Fitting an antibody Fv to a Snodgrassella immunity protein

Hydrophobic side chains and charges of both signs lie side by side on this face of the target, an Immunity protein 35 domain-containing protein from Snodgrassella. A binder has to cover the nonpolar surface without stranding a charged group that water would otherwise solvate.

The target sequence, possibly a single domain of the protein: MIKFTEALKLARNHISKMNISCEIVHIERFSEGWYFCYQSRNYLDTGNFSDILAGNAPIIVDKDTGVVINTVSAYPIE

The starting antibody Fv: VH: EVQLVESGGVLVKPGGSLKLSCAASGFTFSDYEMSWVRQTPEKRLEWVATIEEDGSEKYYTDDVKGRFTVSRDNARNNLFLQMSHLRSEDTGIYYCSRIDEFDTIEFWGRGTTLTVSS VL: DIQMTQSPTSLSVSVGETVTITCRISENINLNLAWYQQKEGKSPQLLVYAADKLEDGVPSRFSGSGSGTQYSLKINSLQSEDFGNYYCQHSDDDSATFGGGTKVEIK

Structure prediction before any mutation:
Amino acid sequence: MIKFTEALKLARNHISKMNISCEIVHIERFSEGWYFCYQSRNYLDTGNFSDILAGNAPIIVDKDTGVVINTVSAYPIE
Amino acid sequence: EVQLVESGGVLVKPGGSLKLSCAASGFTFSDYEMSWVRQTPEKRLEWVATIEEDGSEKYYTDDVKGRFTVSRDNARNNLFLQMSHLRSEDTGIYYCSRIDEFDTIEFWGRGTTLTVSS
Amino acid sequence: DIQMTQSPTSLSVSVGETVTITCRISENINLNLAWYQQKEGKSPQLLVYAADKLEDGVPSRFSGSGSGTQYSLKINSLQSEDFGNYYCQHSDDDSATFGGGTKVEIK
Repeated sequence: MIKFTEALKLARNHISKMNISCEIVHIERFSEGWYFCYQSRNYLDTGNFSDILAGNAPIIVDKDTGVVINTVSAYPIE
Repeated sequence: EVQLVESGGVLVKPGGSLKLSCAASGFTFSDYEMSWVRQTPEKRLEWVATIEEDGSEKYYTDDVKGRFTVSRDNARNNLFLQMSHLRSEDTGIYYCSRIDEFDTIEFWGRGTTLTVSS
Repeated sequence: DIQMTQSPTSLSVSVGETVTITCRISENINLNLAWYQQKEGKSPQLLVYAADKLEDGVPSRFSGSGSGTQYSLKINSLQSEDFGNYYCQHSDDDSATFGGGTKVEIK
């Protein structure tokens, strides 16, 4: 079983490859692992709703394998 | 009920040696990372050492490397801290700690007090 | 090296007031932050983990928030049993760091 700090690093690495800069803003533990919710750094820094992400799926990290699942790309609201 | 009970803290002269013990009960000891955290007389909390579930990996704060050794006996549910070359800066309350799945300390022991003084 | 700065160092407040304690970290820790409470003569107890998750049995008047390099613990409508010391903490795979602590005293 992988450690939380490893799961967090895997999620952070996945986020770093996205087209827009994001921050992790919420973490949940569930039976198969962790999920990580993220939001646009621009929205978090400025509050401009045009930069808010909506409909983005959380990043899931499997507790046993470390496989990262995220099926929806992050897009700003417009 | 999770219980962690430390023992062995006493007054020791600088340069001395001492072994602290922690008796664990109420959980499967071998499933958890364990750590030692000390509290200084100024009430600061300082992480000292962490040992993985099977004892294969051990981690120490820089101040204690080469002087302290953390160990565990999974058959008897004990955590240990062997200390040598003790300094006055090592004075404090030493807590046995169980690390949870978020790498935080969900359970703290009762503490044992070490005083290093002439 | 992770630097953690906890503020304020101390507070004197009345029962019923709202208290906010802040922890600033020298680098982005991605919500990997916990808060502990230590009452006089007792061991520390976990209040909050993963920045905003309440440990079981912790009253709902406590809440954690923040992201990136800045995190806060809030106590709404402080009760007399809430005085004591509060600490933030971050850990990596091979180390852990605590904030300097905040003493909360009843005025």

All structures and outcomes here are computed predictions from a model of the interface, and none was measured. Numbering runs sequentially along each chain. Antibody residues are marked VH or VL, and unmarked residues belong to the target.

The site spans Lys3, a helix running through Phe4 to Arg12, and strand residues from Glu23 to Arg29, with Trp34 nearby. At the start, the VH loops faced Lys3, Phe4, Thr5, Arg29 and Trp34, while the VL loops reached along the helix and the strand.

Trial 1 combined VH D103F with VL L31T and K53R, and scored far below the starting design. VH Asp103 had rested against Thr5, and VL Leu31 had lain across Ile24, Val25, His26 and Ile27. VL Lys53 had formed a salt bridge with Glu28 and a hydrogen bond to the Ile27 backbone. The variant had no reliable pose, so its new contacts were unknown. Threonine's shorter reach may have mattered, but any of the mutations could have been responsible.

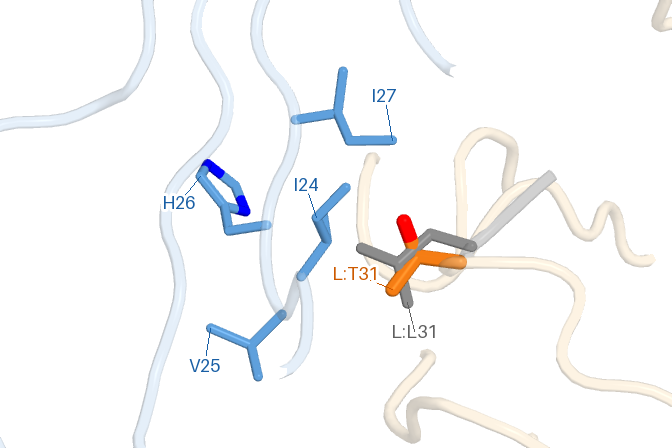
VL L31T beside Ile24, Val25, His26 and Ile27, with the old side chain in gray, the new one in orange and target residues in blue. Here and below, any dashes link polar atoms that lie close in one sampled model; the discussion ignores those that don't recur across predictions.

Trial 2 made VL L31N, N32K and D52N, and predicted affinity fell far below that of the start. Besides the strand contact of VL Leu31, these mutations altered VL Asn32, which had touched Phe4, and VL Asp52, which had hydrogen-bonded to His26. The model could not place this variant with confidence. Polar or charged groups beside hydrophobic surface were a plausible cause, though their effects could not be separated.

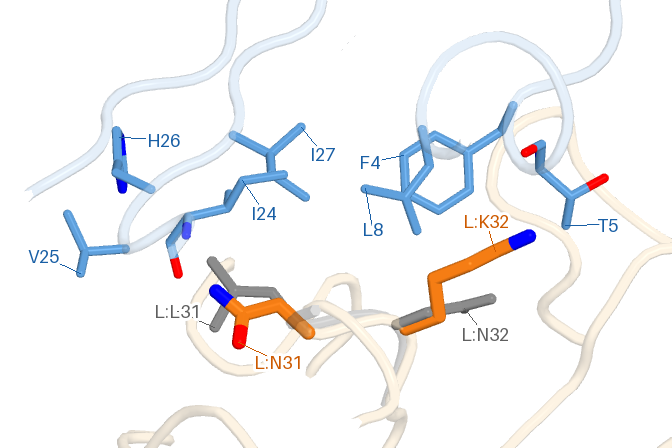
VL L31N and N32K, laid onto the earlier design's pose, near Phe4, Thr5, Leu8 and Ile24 through Ile27.

In trial 3, VL N28V was far inferior to the start by the score. The amide of VL Asn28 had hydrogen-bonded to Glu23, which a valine side chain cannot do. No dependable pose emerged, but the result suggested that this position needed a polar partner for the target's carboxylate.

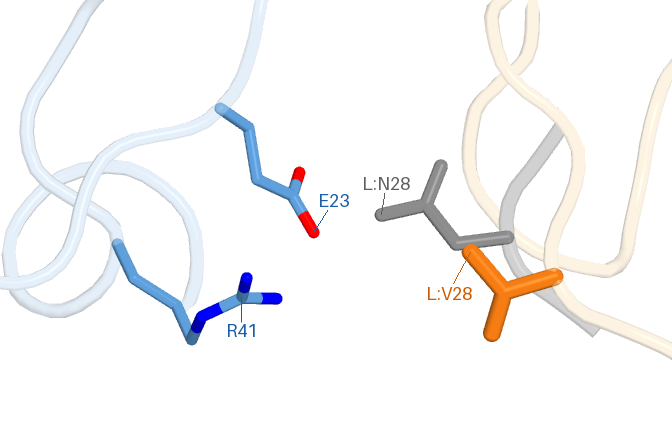
VL N28V with Glu23 and Arg41.

Trial 4 tested VL L31N alone, and the predicted effect was strongly negative, leaving the starting design in place. Asparagine is close to leucine in size, but it offers an amide where leucine had laid hydrocarbon along Ile24 through Ile27. Although the variant's pose was uncertain, the likely cost was the loss of that nonpolar cover. This mutation was enough by itself to produce a drop like that of trial 2.

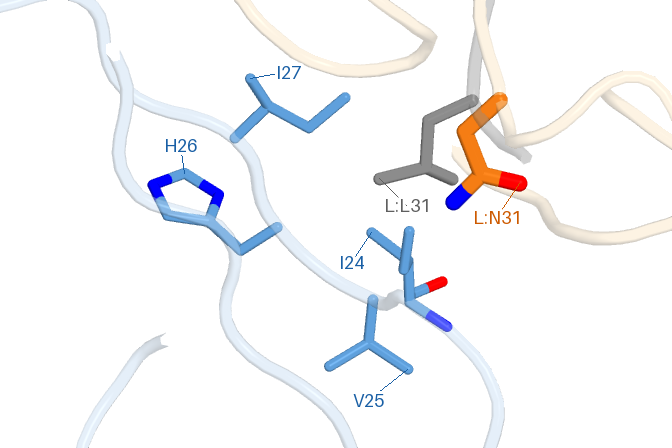
VL L31N, laid onto the earlier design's pose, beside Ile24, Val25, His26 and Ile27.

Trial 5 brought together VH D103L, VL K53Y and VL D92Q, and scored far below the start, again without a trustworthy pose. Tyrosine could not reproduce the salt bridge from VL Lys53 to Glu28. However, VH Asp103 beside Thr5 was replaced too, as was VL Asp92, which had only grazed Thr5, so the cause remained open.

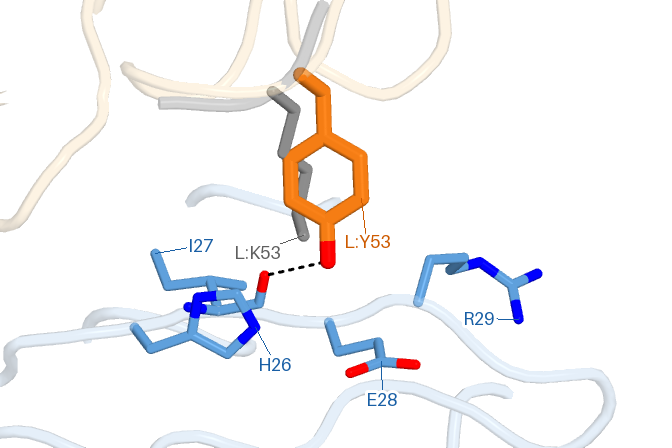
VL K53Y with His26, Ile27, Glu28 and Arg29.

With VH E52D in trial 6, predicted affinity was essentially unchanged, and the mutation was not kept. VH Glu52 had formed a salt bridge with Lys3, whereas the shorter aspartate made no lasting contact. That bridge was apparently dispensable, perhaps because VH Glu33 also paired with Lys3.

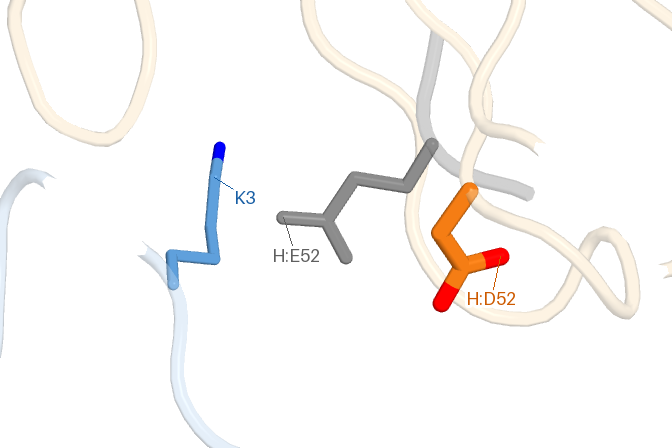
VH E52D with Lys3.

Trial 7 paired VL N30S with D93K and scored above the start, becoming the best design so far. VL Asn30 had packed against Leu8, Arg12 and Ile24. Serine kept the contacts with Arg12 and Ile24 and added hydrogen bonds to Arg12 and Glu23, as suits a hydroxyl that can both donate and accept. VL Asp93 had hydrogen-bonded to Thr5 and paired with Lys9, while the new lysine merely brushed Thr5. The bridge from VH Glu33 to Lys3 also disappeared. The serine's bonds may have outweighed these losses, but neither mutation was tested alone.

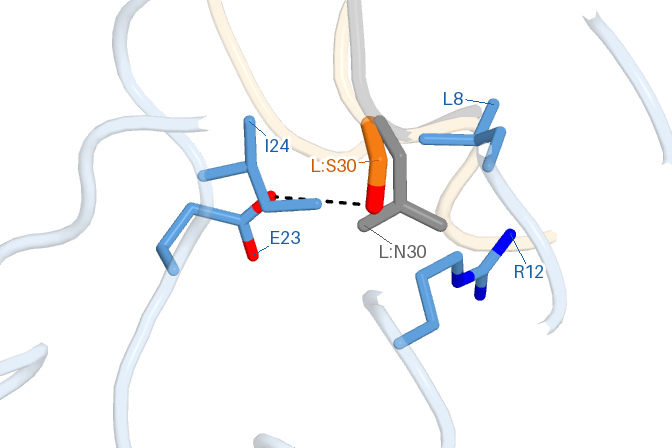
VL N30S among Leu8, Arg12, Glu23 and Ile24.

Trial 8 added VH D100N, VH E101D and VL S30D. Predicted affinity rose, and all three were carried forward. VH residue 100 had no stable target contact before or after. VH Asp101 kept the glutamate's packing and salt bridge with Arg29 and gained a backbone hydrogen bond to Trp34. VL Asp30 traded the serine's hydrogen bonds for a salt bridge with Arg12 and packed on Leu8 and Ile24, despite the like charge of nearby Glu23.

Elsewhere, VH Glu33 regained Lys3, and VH Asp103 gained contact with Lys3 and a hydrogen bond to the Phe4 backbone. A bridge from VH Glu53 to Lys3 and a backbone bond from VL Asn28 to Arg12 were lost. Short acids seemed to suit both arginines, though the credit belonged to the whole set.

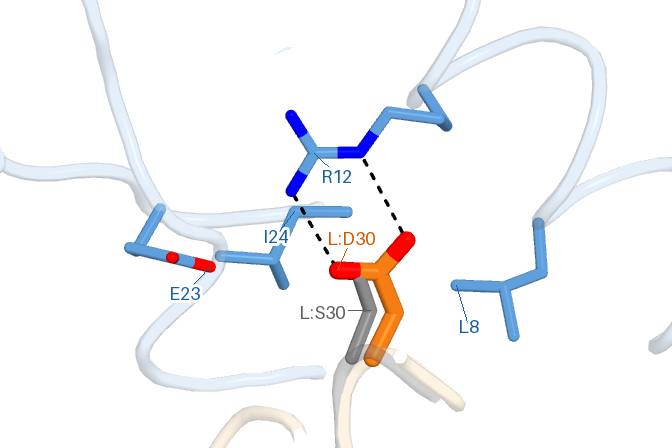
VL S30D among Leu8, Arg12, Glu23 and Ile24.

Trial 9, with VH D103L, VL D30K and VL S91L, was far inferior by the score to the best design so far. Leucine lacked the carboxylate of VH Asp103, which by now hydrogen-bonded to Thr5 and to the backbone of Phe4 and Thr5. Lysine put a positive charge where VL Asp30 had paired with Arg12, and a bulkier leucine replaced VL Ser91, which had scarcely reached Thr5. With no credible pose, lost bonds, repulsion and crowding all remained possible causes.

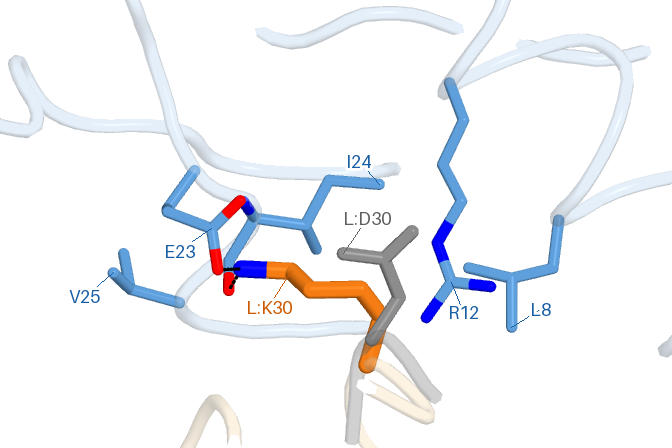
VL D30K with Leu8, Arg12, Glu23, Ile24 and Val25.

The predicted effect of VH F102S with VL K53L, in trial 10, was strongly negative, and the model found no convincing placement. The ring of VH Phe102 had sat against Phe4, Ile27, Arg29 and Trp34, far more surface than serine could cover. Leucine at VL position 53 could neither pair with Glu28 nor donate a side-chain hydrogen bond to Ile27. Either loss might have been decisive.

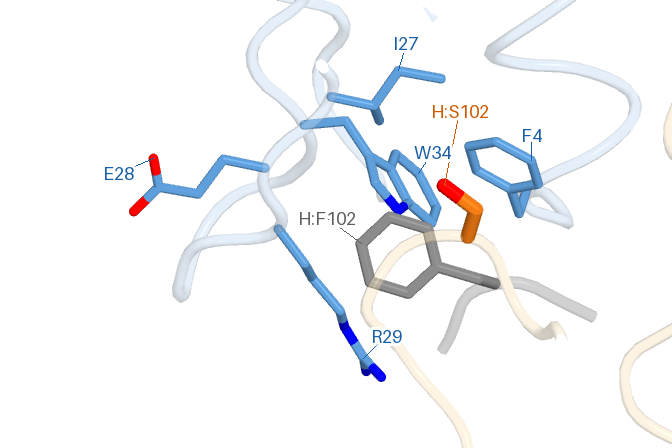
VH F102S with Phe4, Ile27, Glu28, Arg29 and Trp34.

Trial 11 made VL K93I, which scored above the trial 8 design and became the best design so far. In that earlier design, VL Lys93 had come to touch Lys3 and form a salt bridge with Glu6. Isoleucine instead packed against Thr5, Glu6 and Lys9. Even charged residues have hydrocarbon stems, and covering these was probably worth more than an exposed ion pair.

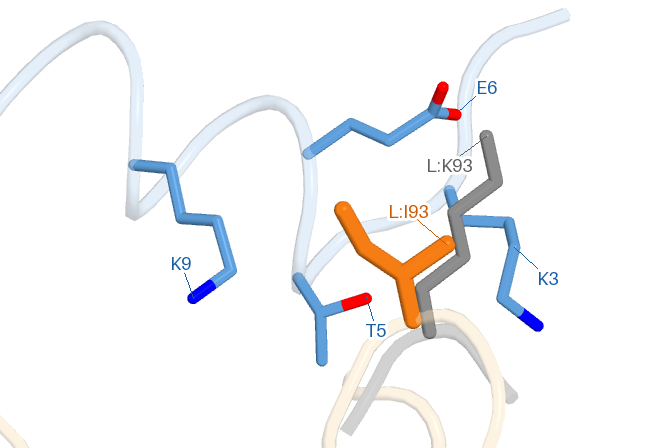
VL K93I with Lys3, Thr5, Glu6 and Lys9.

In trial 12, VL N32V with D92Y made predicted affinity fall sharply. VL Asn32 had touched both Phe4 and Leu8, but valine reached only Phe4. VL Asp92, by now paired with Lys9, gave way to a tyrosine lying against Thr5. Some packing appeared elsewhere on Lys3 and Arg12, but VH Asp103 lost its Lys3 contact and its bond to the Phe4 backbone, and VL Asn28 lost its bond to Glu23. The pair seemed to unsettle polar contacts well beyond its own positions.

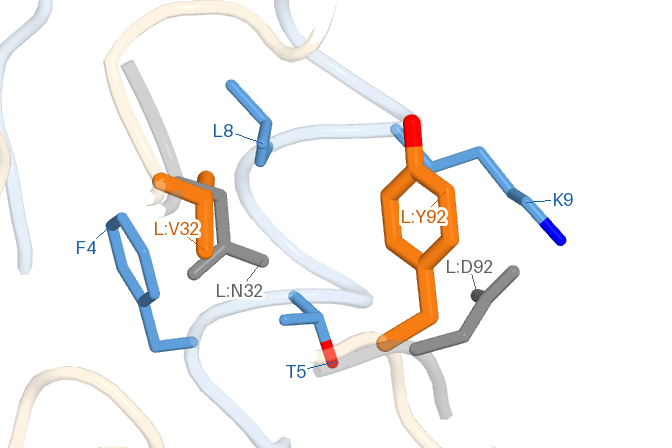
VL N32V and D92Y with Phe4, Thr5, Leu8 and Lys9.

VH F102L, in trial 13, was inferior by the score to the best design so far. Leucine held on to Phe4 but lost the ring's contacts with Ile27, Arg29 and Trp34. Hydrophobicity alone was apparently not enough, and the pocket seemed to favor the length and flat face of phenylalanine.

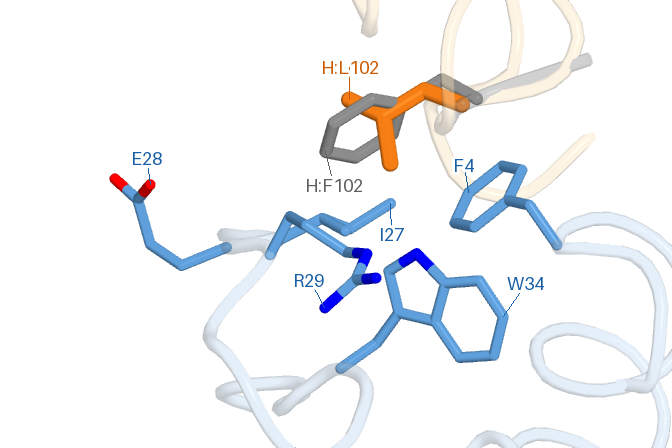
VH F102L with Phe4, Ile27, Glu28, Arg29 and Trp34.

Trial 14 combined VH D101I, VH F102Y and VL I93E, and scored below the best design so far. VH Ile101 still touched Arg29 but lacked the salt bridge and the backbone bond to Trp34. VH Tyr102 packed on Phe4 and Arg29 and hydrogen-bonded to the Arg29 backbone, yet no longer met Ile27 or Trp34. VL Glu93 exchanged the isoleucine's packing for a bridge to Lys9, while VL Asp92 lost its own bridge to that lysine and VH Asp103 lost its packing on Phe4. The new polar bonds apparently did not repay these combined losses.

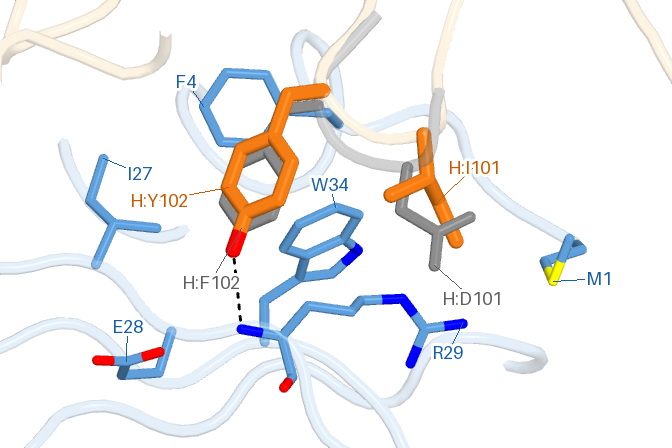
VH F102Y and D101I with Met1, Phe4, Ile27, Glu28, Arg29 and Trp34.

Trial 15 made VL D30G, and the predicted effect was negative. Glycine gave up the salt bridge with Arg12 and the packing on Leu8 and Ile24, leaving only glancing contacts. VL Asn28 picked up hydrogen bonds and packing with Arg12, apparently without making up the difference. The aspartate's contacts thus seemed worth more than any relief from repulsion by Glu23.

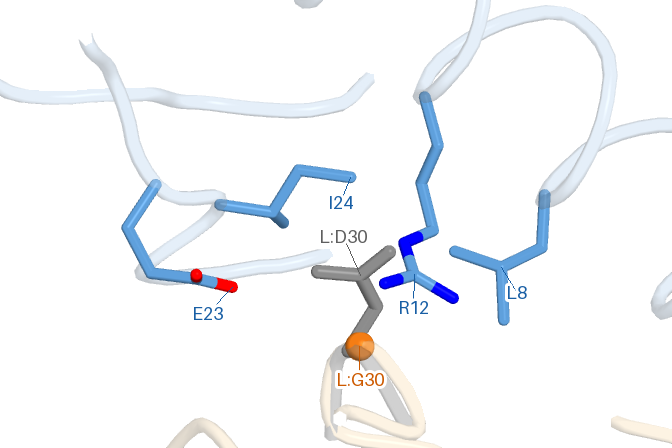
VL D30G among Leu8, Arg12, Glu23 and Ile24.

The best design overall came from trial 11 and differed from the start by VH D100N, VH E101D, VL N30D and VL D93I. It scored far above the start, with a confidently predicted interface.

Its sequence: VH: EVQLVESGGVLVKPGGSLKLSCAASGFTFSDYEMSWVRQTPEKRLEWVATIEEDGSEKYYTDDVKGRFTVSRDNARNNLFLQMSHLRSEDTGIYYCSRINDFDTIEFWGRGTTLTVSS VL: DIQMTQSPTSLSVSVGETVTITCRISENIDLNLAWYQQKEGKSPQLLVYAADKLEDGVPSRFSGSGSGTQYSLKINSLQSEDFGNYYCQHSDIDSATFGGGTKVEIK

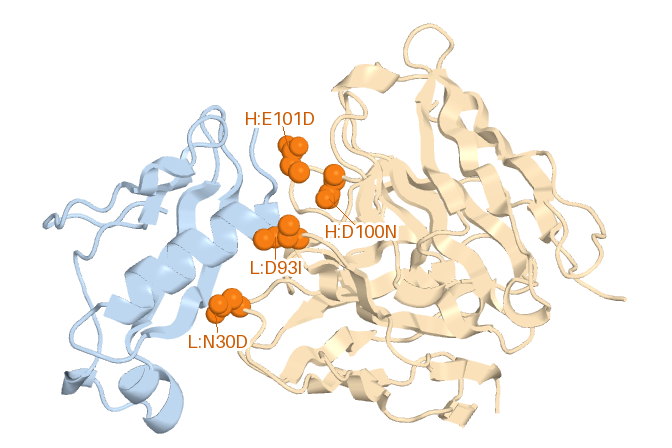
The final complex, with the target in pale blue, the antibody in pale orange and the side chains that differ from the start as orange spheres.

For this target, the predictions favored well-fitted nonpolar contacts surrounded by specific polar ones. Single mutations supported phenylalanine at VH 102 among Phe4, Ile27, Arg29 and Trp34, leucine at VL 31 along the strand, and isoleucine at VL 93 against the helix. They also supported a hydrogen-bonding asparagine at VL 28 for Glu23, and aspartate over glycine at VL 30 for Arg12.

Combined mutations pointed less firmly to aspartates at VH 101 for Arg29, VH 103 for the start of the helix and VL 92 for Lys9, along with lysine at VL 53 for Glu28 and asparagine at VL 32 beside Phe4 and Leu8. The bridge from VH 52 to Lys3 appeared optional. The predictions argued against shrinking the ring at VH 102, making VL 31 polar, or putting hydrophobic side chains where a polar group already held the target's backbone or Glu23.